The target is a nuclear transport factor 2 family protein from Alphaproteobacteria.

Target sequence: MRMGQLGTQWLLTGLLALAPVAGVSAASDGAAQADEAAVLQVEAVRLEAMREGDIATLDRITGADYVHIESTGQRRNKAEFLDGFRNREYRFKSFVIEANHVRMLGNVAVVTGRYSNIIETPEGVQPVKHARHMRVYALREGRWINIAHQATAIADDTP

Starting minibinder: MQRERNAEEFLEIYEEVEREQGEYYAEKAKKAKDPEEAKRILERYEKFMRNFYEIVENVLKILFDLK

Every structure and binding effect described here is a computed prediction, and nothing has been measured.

## Design 1: N6Y/F48Y

The binder's N6, in the first helix, touches target L105 and hydrogen-bonds to its backbone. F48, in the second helix, rests against target I69 and Q150. For the N6Y/F48Y variant, binding probably improves, and it becomes the running best.

The binder settles into a new position, with Y6 against target L105 and G106. Y48 meets I69 and G73 and hydrogen-bonds to Q150 and the backbone of A151. A hydroxyl that finds polar partners is a plausible benefit, though this design cannot separate the edits.

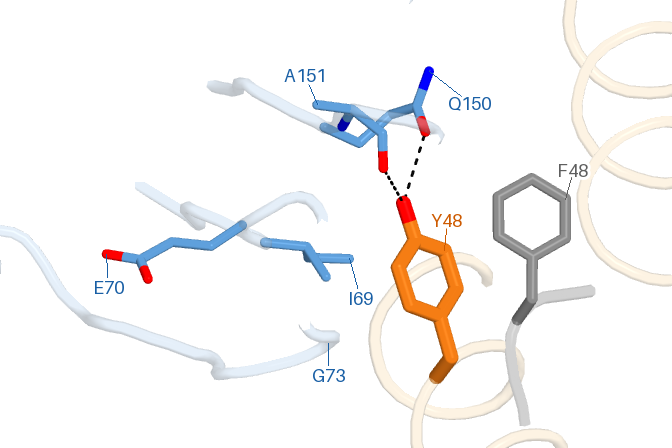
F48Y beside target I69, G73, Q150 and A151, with the old side chain in gray, the new one in orange and target residues in blue. Each close-up shows one of several predicted models, with close polar atoms joined by dashes; a bond that most other predictions lack is treated as absent in the text.

## Design 2: Q2I/E4L

Q2 and E4, at the start of the binder's first helix, have no lasting contact with the target. The predicted verdict on Q2I/E4L is a neutral change, so the running best stays. The binder moves, but neither hydrophobic replacement finds a surface to cover.

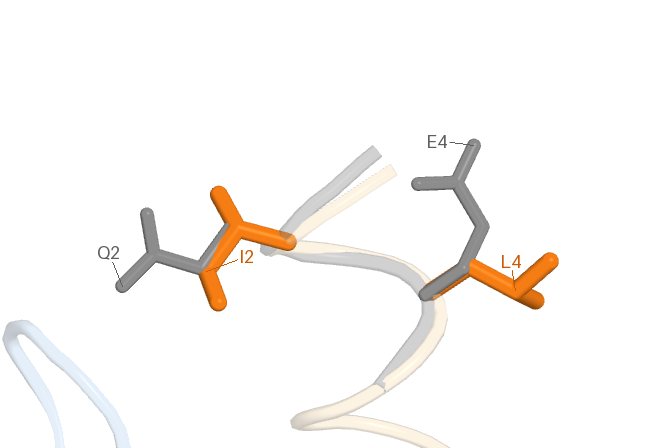
Q2I/E4L, with the old binder overlaid on the new pose and no target residue near enough to draw.

## Design 3: E27S

The binder's E27 lies further along the first helix, clear of the target. Introduced here, E27S is predicted to make little difference and is not kept. Serine is also out of reach, which may explain the indifference despite some repositioning of the binder.

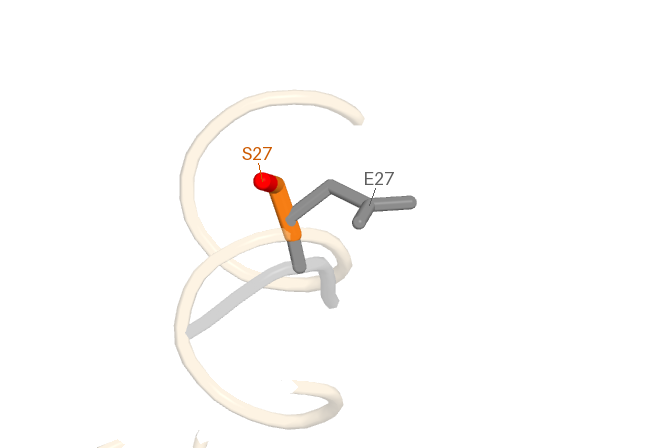
E27S, with no target residue close enough to show.

## Design 4: Y53R/I62V

In the binder's second helix, Y53 has no regular partner, while I62 leans on target V108. With Y53R/I62V, predicted affinity is neither gained nor lost, and the running best stands.

R53 stays free. In an adjusted pose, V62 touches target V108 and A138 and makes a backbone hydrogen bond to N107. A smaller branched side chain apparently serves this patch about equally well.

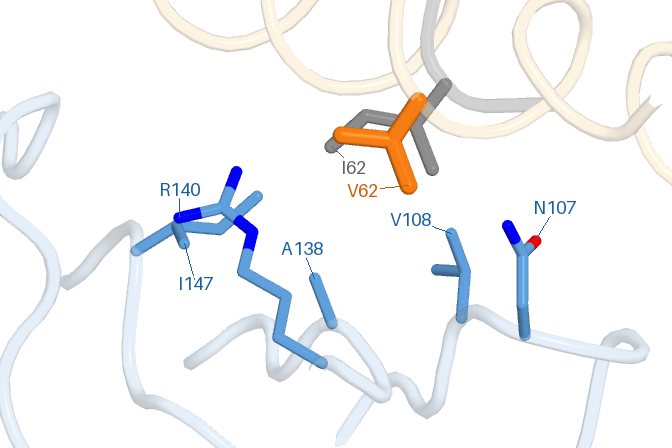
I62V near target N107, V108 and A138.

## Design 5: E8M/E18W

Both edits fall in the binder's first helix, where E8 has no stable contact and E18 only grazes target G4. For this variant, binding probably deteriorates, and it is set aside.

Neither new side chain engages the target. The binder moves, parting its I13 from target M134 and its Q21 from the backbone of A151. These indirect changes may matter, but the contacts offer no clear explanation.

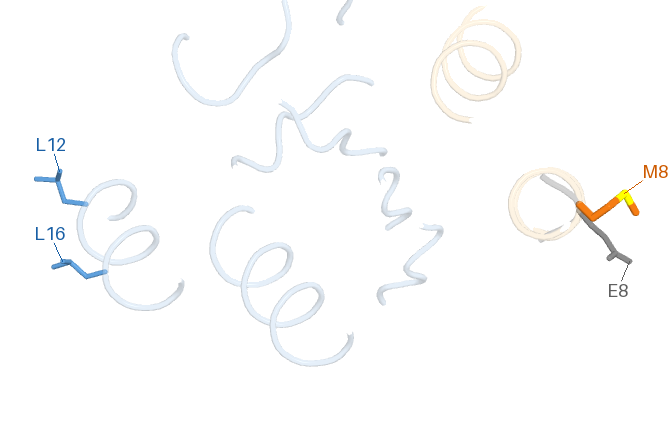
E8M with target L12 and L16.

## Design 6: E9R/I62M

The binder's E9 forms a salt bridge with target R103 and touches L105, while I62 sits against V108. E9R/I62M probably makes a much worse binder and is dropped.

The pose changes, R9 retains only L105, and M62 trades V108 for target I147. Putting a positive charge near R103 could replace attraction with repulsion, though the methionine may share the blame.

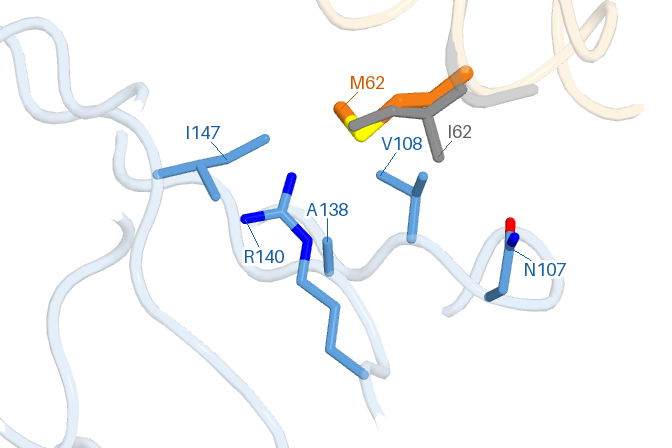
I62M among target V108, A138 and I147.

## Design 7: Y6N

The binder's Y6 lies against target L105 and G106, and Y6N restores the starting residue. This reversal is predicted to be neutral for binding, so the running best keeps Y6.

With the binder repositioned, N6 again touches L105 and bonds to its backbone. Since F48Y is now the only difference from the start, it probably supplies most of the gain in design 1.

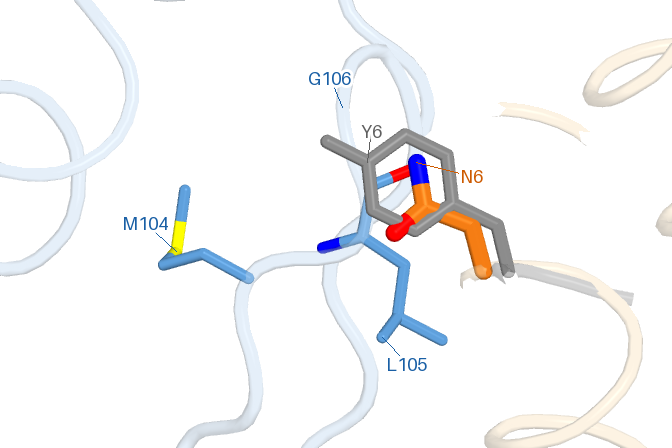
Y6N next to target M104, L105 and G106.

## Design 8: N58L

N58, in the binder's second helix, just brushes target D65 and V67. After N58L, predicted affinity is about the same, and the edit is left behind.

Leucine reaches target D65 and I147, while the binder's E54 loses touch with V67. Covering a hydrophobic residue may help, but crowding an aspartate with a nonpolar group could offset that.

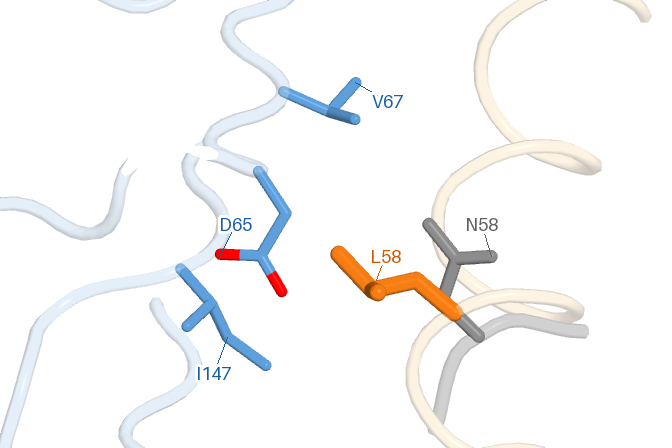
N58L with target D65, V67 and I147.

## Design 9: R5L/I55M

The binder's R5 skims target V24, while I55 nestles against V67, I69 and A148 on the target's strands. For the R5L/I55M variant, binding probably weakens, so the running best holds.

The binder realigns and L5 finds no partner. M55 keeps A148 and reaches Q150, but leaves V67 and I69. Branched isoleucine may fill this hydrophobic patch better than flexible methionine, although R5L could contribute too.

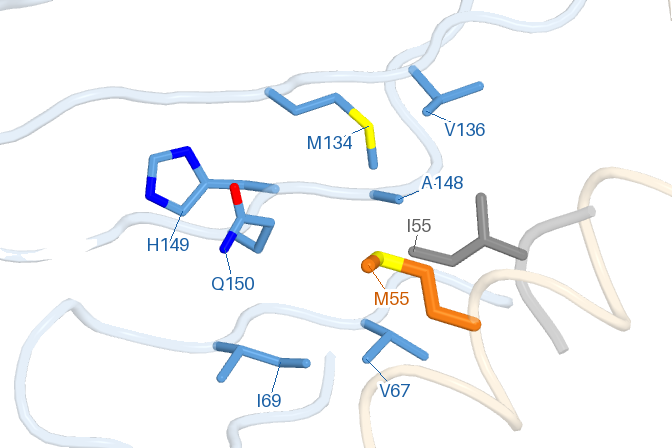
I55M amid target V67, I69, A148 and Q150.

## Design 10: E9Y/V17L

In the binder's first helix, E9 pairs with target R103 and touches L105, and V17 meets M134 and Q150. The prediction for E9Y/V17L is a much poorer binder, and it is discarded.

In an altered pose, Y9 touches both of its predecessor's partners, but a hydrogen bond to R103 replaces the salt bridge. L17 holds only M134. The missing charge, the added bulk or both could be responsible.

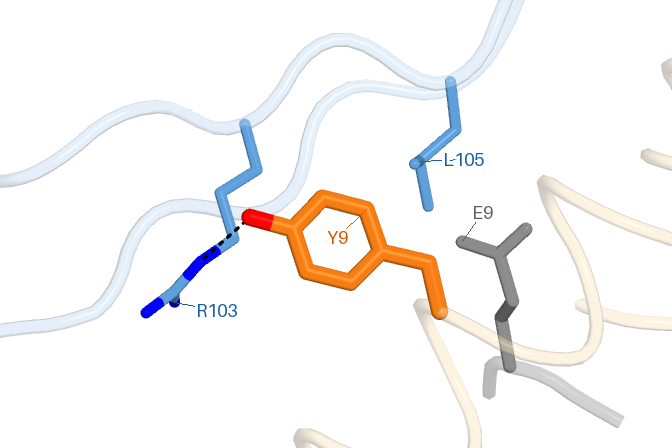
E9Y beside target R103 and L105.

## Design 11: L11I/Y53H

The binder's L11 and Y53, one on each helix, make no persistent target contact. Together, L11I/Y53H is expected to leave binding much as it is, and neither edit carries forward. Both replacements remain outside the interface, which likely explains the tolerance.

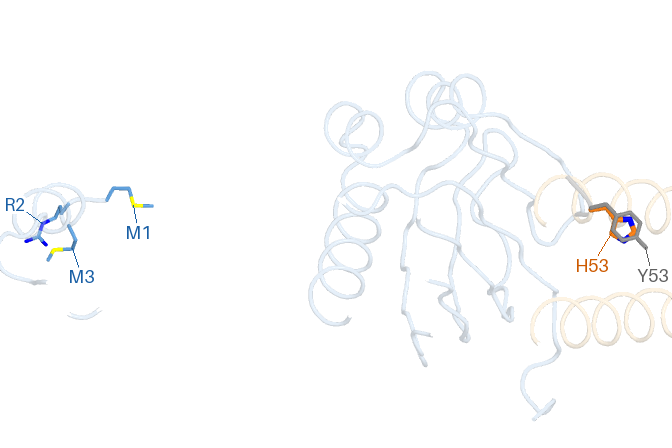
Y53H with target M1, R2 and M3.

## Design 12: Y53K

This edit puts lysine at the binder's unengaged Y53. As a result of Y53K, predicted affinity hardly moves, and the running best remains.

K53 gains no partner. Elsewhere, the salt bridge from binder E9 to target R103 disappears without apparent cost. That suggests losing the bridge is not enough to explain designs 6 and 10.

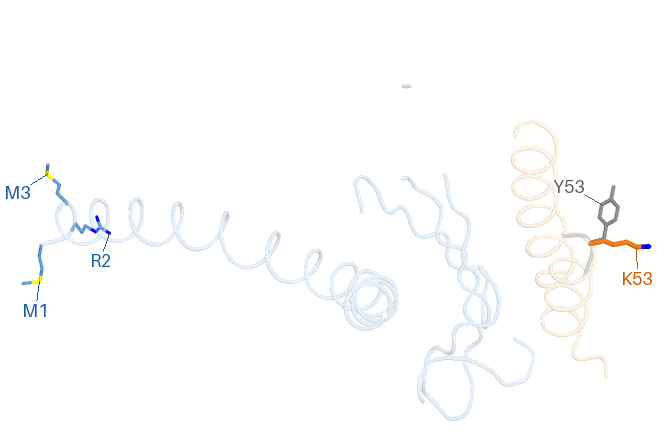
Y53K with target M1, R2 and M3.

## Design 13: E54D

E54, in the binder's second helix, touches target V67 and forms a salt bridge with R75. For the E54D variant, binding probably persists unchanged, and the running best keeps glutamate.

The shorter aspartate leaves V67 but preserves the bridge, while binder N51 and N58 gain hydrogen bonds to target R75 and D65, respectively. Either acid seems able to satisfy R75.

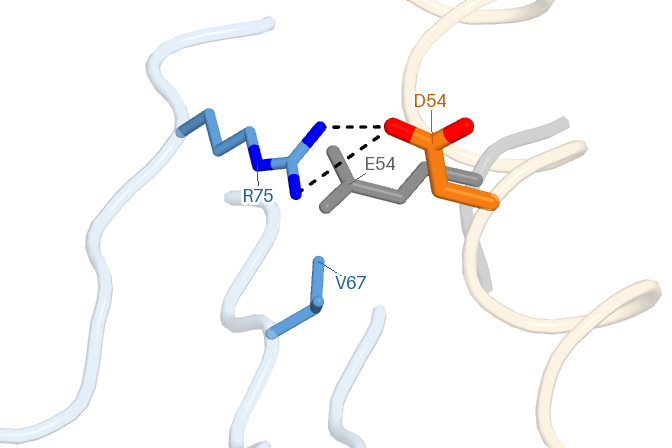
E54D near target V67 and R75.

## Design 14: V17R

The binder's V17 sits midway along the first helix, against target M134 and Q150. V17R probably makes a better binder, and it becomes the running best.

Arginine lies along target R132 and M134 and hydrogen-bonds to Q150, T152 and the backbone of R132. Its long stem likely preserves nonpolar contact while its tip reaches polar groups that valine cannot bond with. Despite the nearby positive charge of R132, the site seems to suit a long hydrogen-bond donor.

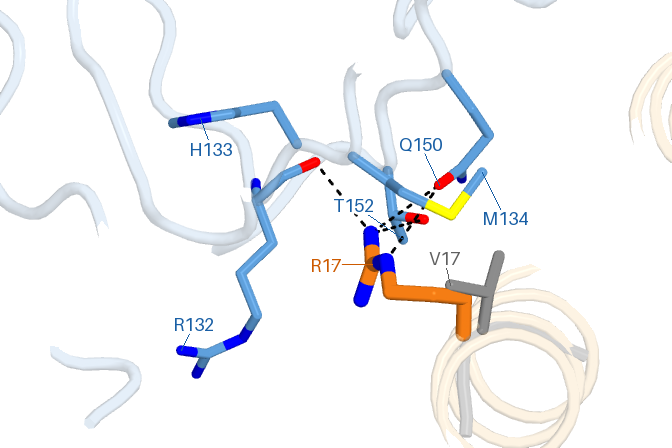
V17R among target R132, M134, Q150 and T152.

## Design 15: R17N/F52A

The binder's R17 bonds to target R132, Q150 and T152, and F52, on the second helix, covers M134 and Q150. Introduced into this binder, R17N/F52A is a predicted setback and is not adopted.

N17 only grazes Q150, and A52 scarcely reaches I69 and Q150. Both edits shorten side chains over the same part of the target, so lost hydrogen bonds and lost nonpolar contact may each contribute.

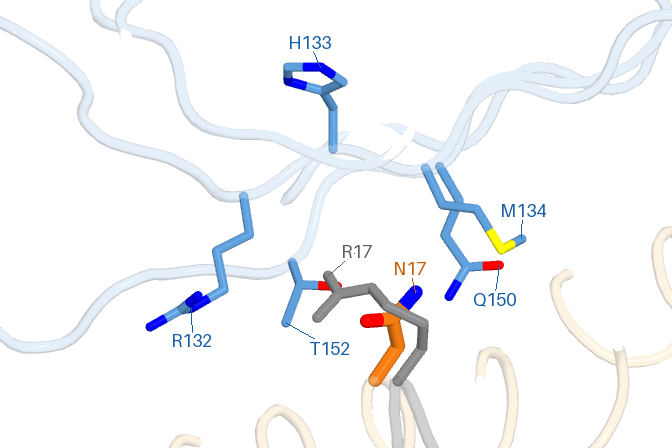
R17N with target R132, M134, Q150 and T152.

## Design 16: F52P

Here only F52 changes, the binder's ring against target M134 and Q150. With F52P, a great deal of predicted affinity is lost, and the running best stays.

P52 touches I69 and Q150 but not M134, and binder R17 loses its bond to Q150. Removing the ring probably leaves M134 less well covered. Proline also lacks the backbone NH that a helix relies on, which may add to the damage.

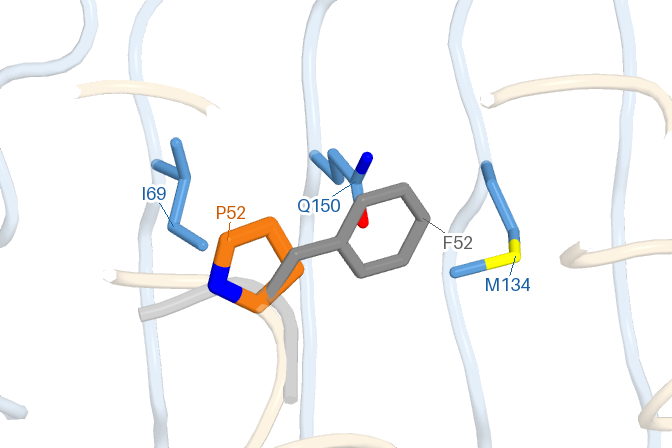
F52P near target I69, M134 and Q150.

## Design 17: E20A/Y24L

In the binder's first helix, E20 touches target T152 and forms a salt bridge with R132, while Y24 rests on A153. For the E20A/Y24L variant, binding probably stays about level, and it is not taken forward.

A20 gives up the bridge and merely brushes T152, whereas L24 keeps A153. Binder R17 also picks up target H133. This end of the interface appears forgiving, though the edits could be offsetting each other.

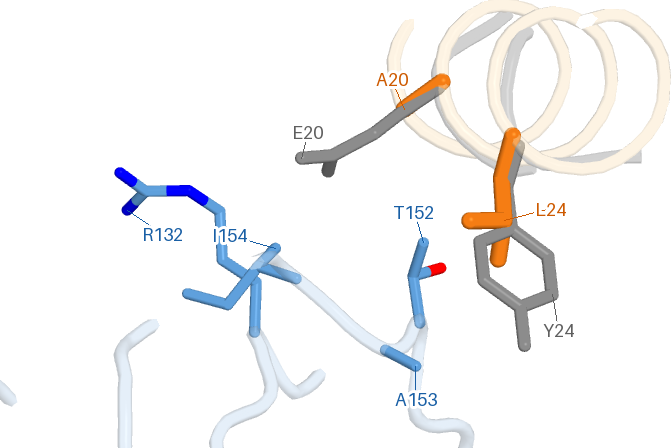
E20A/Y24L beside target R132, T152 and A153.

## Design 18: F52T/I55M

The binder's F52 covers target M134 and Q150, and I55, a helical turn away, meets V67, I69 and A148. F52T/I55M is predicted to give a far weaker binder and is passed over.

T52 touches only I69. M55 reaches M134 and keeps A148, but abandons V67 and I69, and binder R17 again loses its bond to Q150. Methionine apparently cannot make up for the missing ring, though the cost of each edit is unresolved.

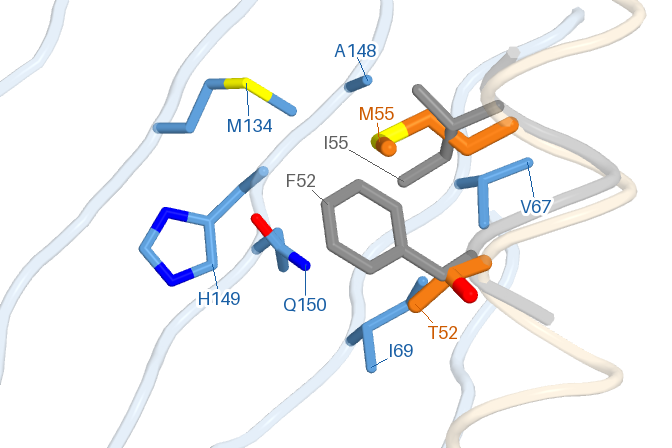
F52T/I55M with target V67, I69, M134, A148 and Q150.

## Design 19: E54N/I55A

The binder's E54 touches target V67 and pairs with R75, next to I55 on its patch of V67, I69 and A148. Introducing E54N/I55A is a major predicted setback, so the running best is unchanged.

N54 has no lasting partner, and A55 reaches only V67. Losing a charge pair and hollowing out a hydrophobic contact are both plausible causes.

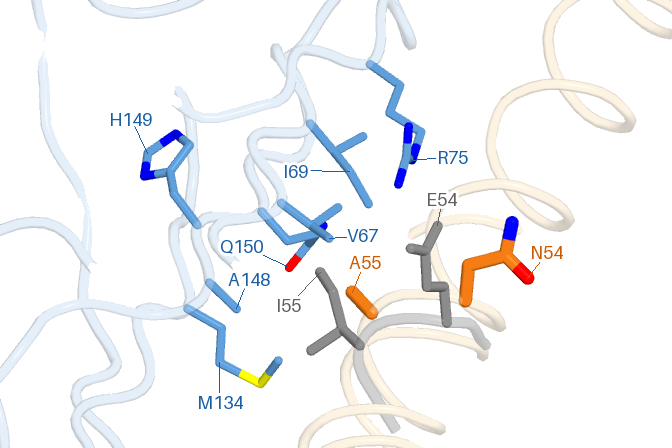
E54N/I55A near target V67, I69, R75 and A148.

## What this target wants

The overall best is design 14, which carries N6Y/V17R/F48Y. It is predicted to bind far better than the starting design, with a confidently modelled interface.

Final sequence: MQRERYAEEFLEIYEEREREQGEYYAEKAKKAKDPEEAKRILERYEKYMRNFYEIVENVLKILFDLK

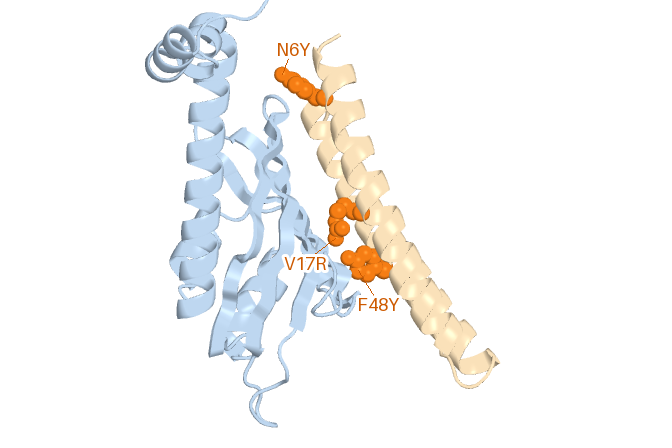
The final complex, with the target in pale blue, the binder in pale orange and side chains that differ from the start as orange spheres.

The predictions favor two helices lying across the target's strands, combining hydrophobic contact with well-placed hydrogen bonds. The clearest preferences are arginine at binder position 17, reaching target R132, Q150 and T152, and tyrosine at 48, bonding to Q150 and the backbone of A151.

Beside these, they favor phenylalanine at binder position 52 over target M134, and isoleucine at 55 against V67, I69 and A148. Every design that replaces either fares worse, although only F52P tests such an edit alone. Binder F10, I13, V59 and L63 supply further nonpolar contact but are never varied.

Around the edges, the predictions accept either acid at binder position 54 facing target R75, isoleucine or valine at 62, and tyrosine or asparagine at 6. Glutamate is the safest choice at 9, even though its salt bridge seems dispensable. Positions 20, 24, 53 and 58 tolerate the changes tried.

The predictions argue against proline in the second helix and against shrinking the side chains at 52 and 55. They also give no reason to add hydrophobic residues at positions that do not reach the target.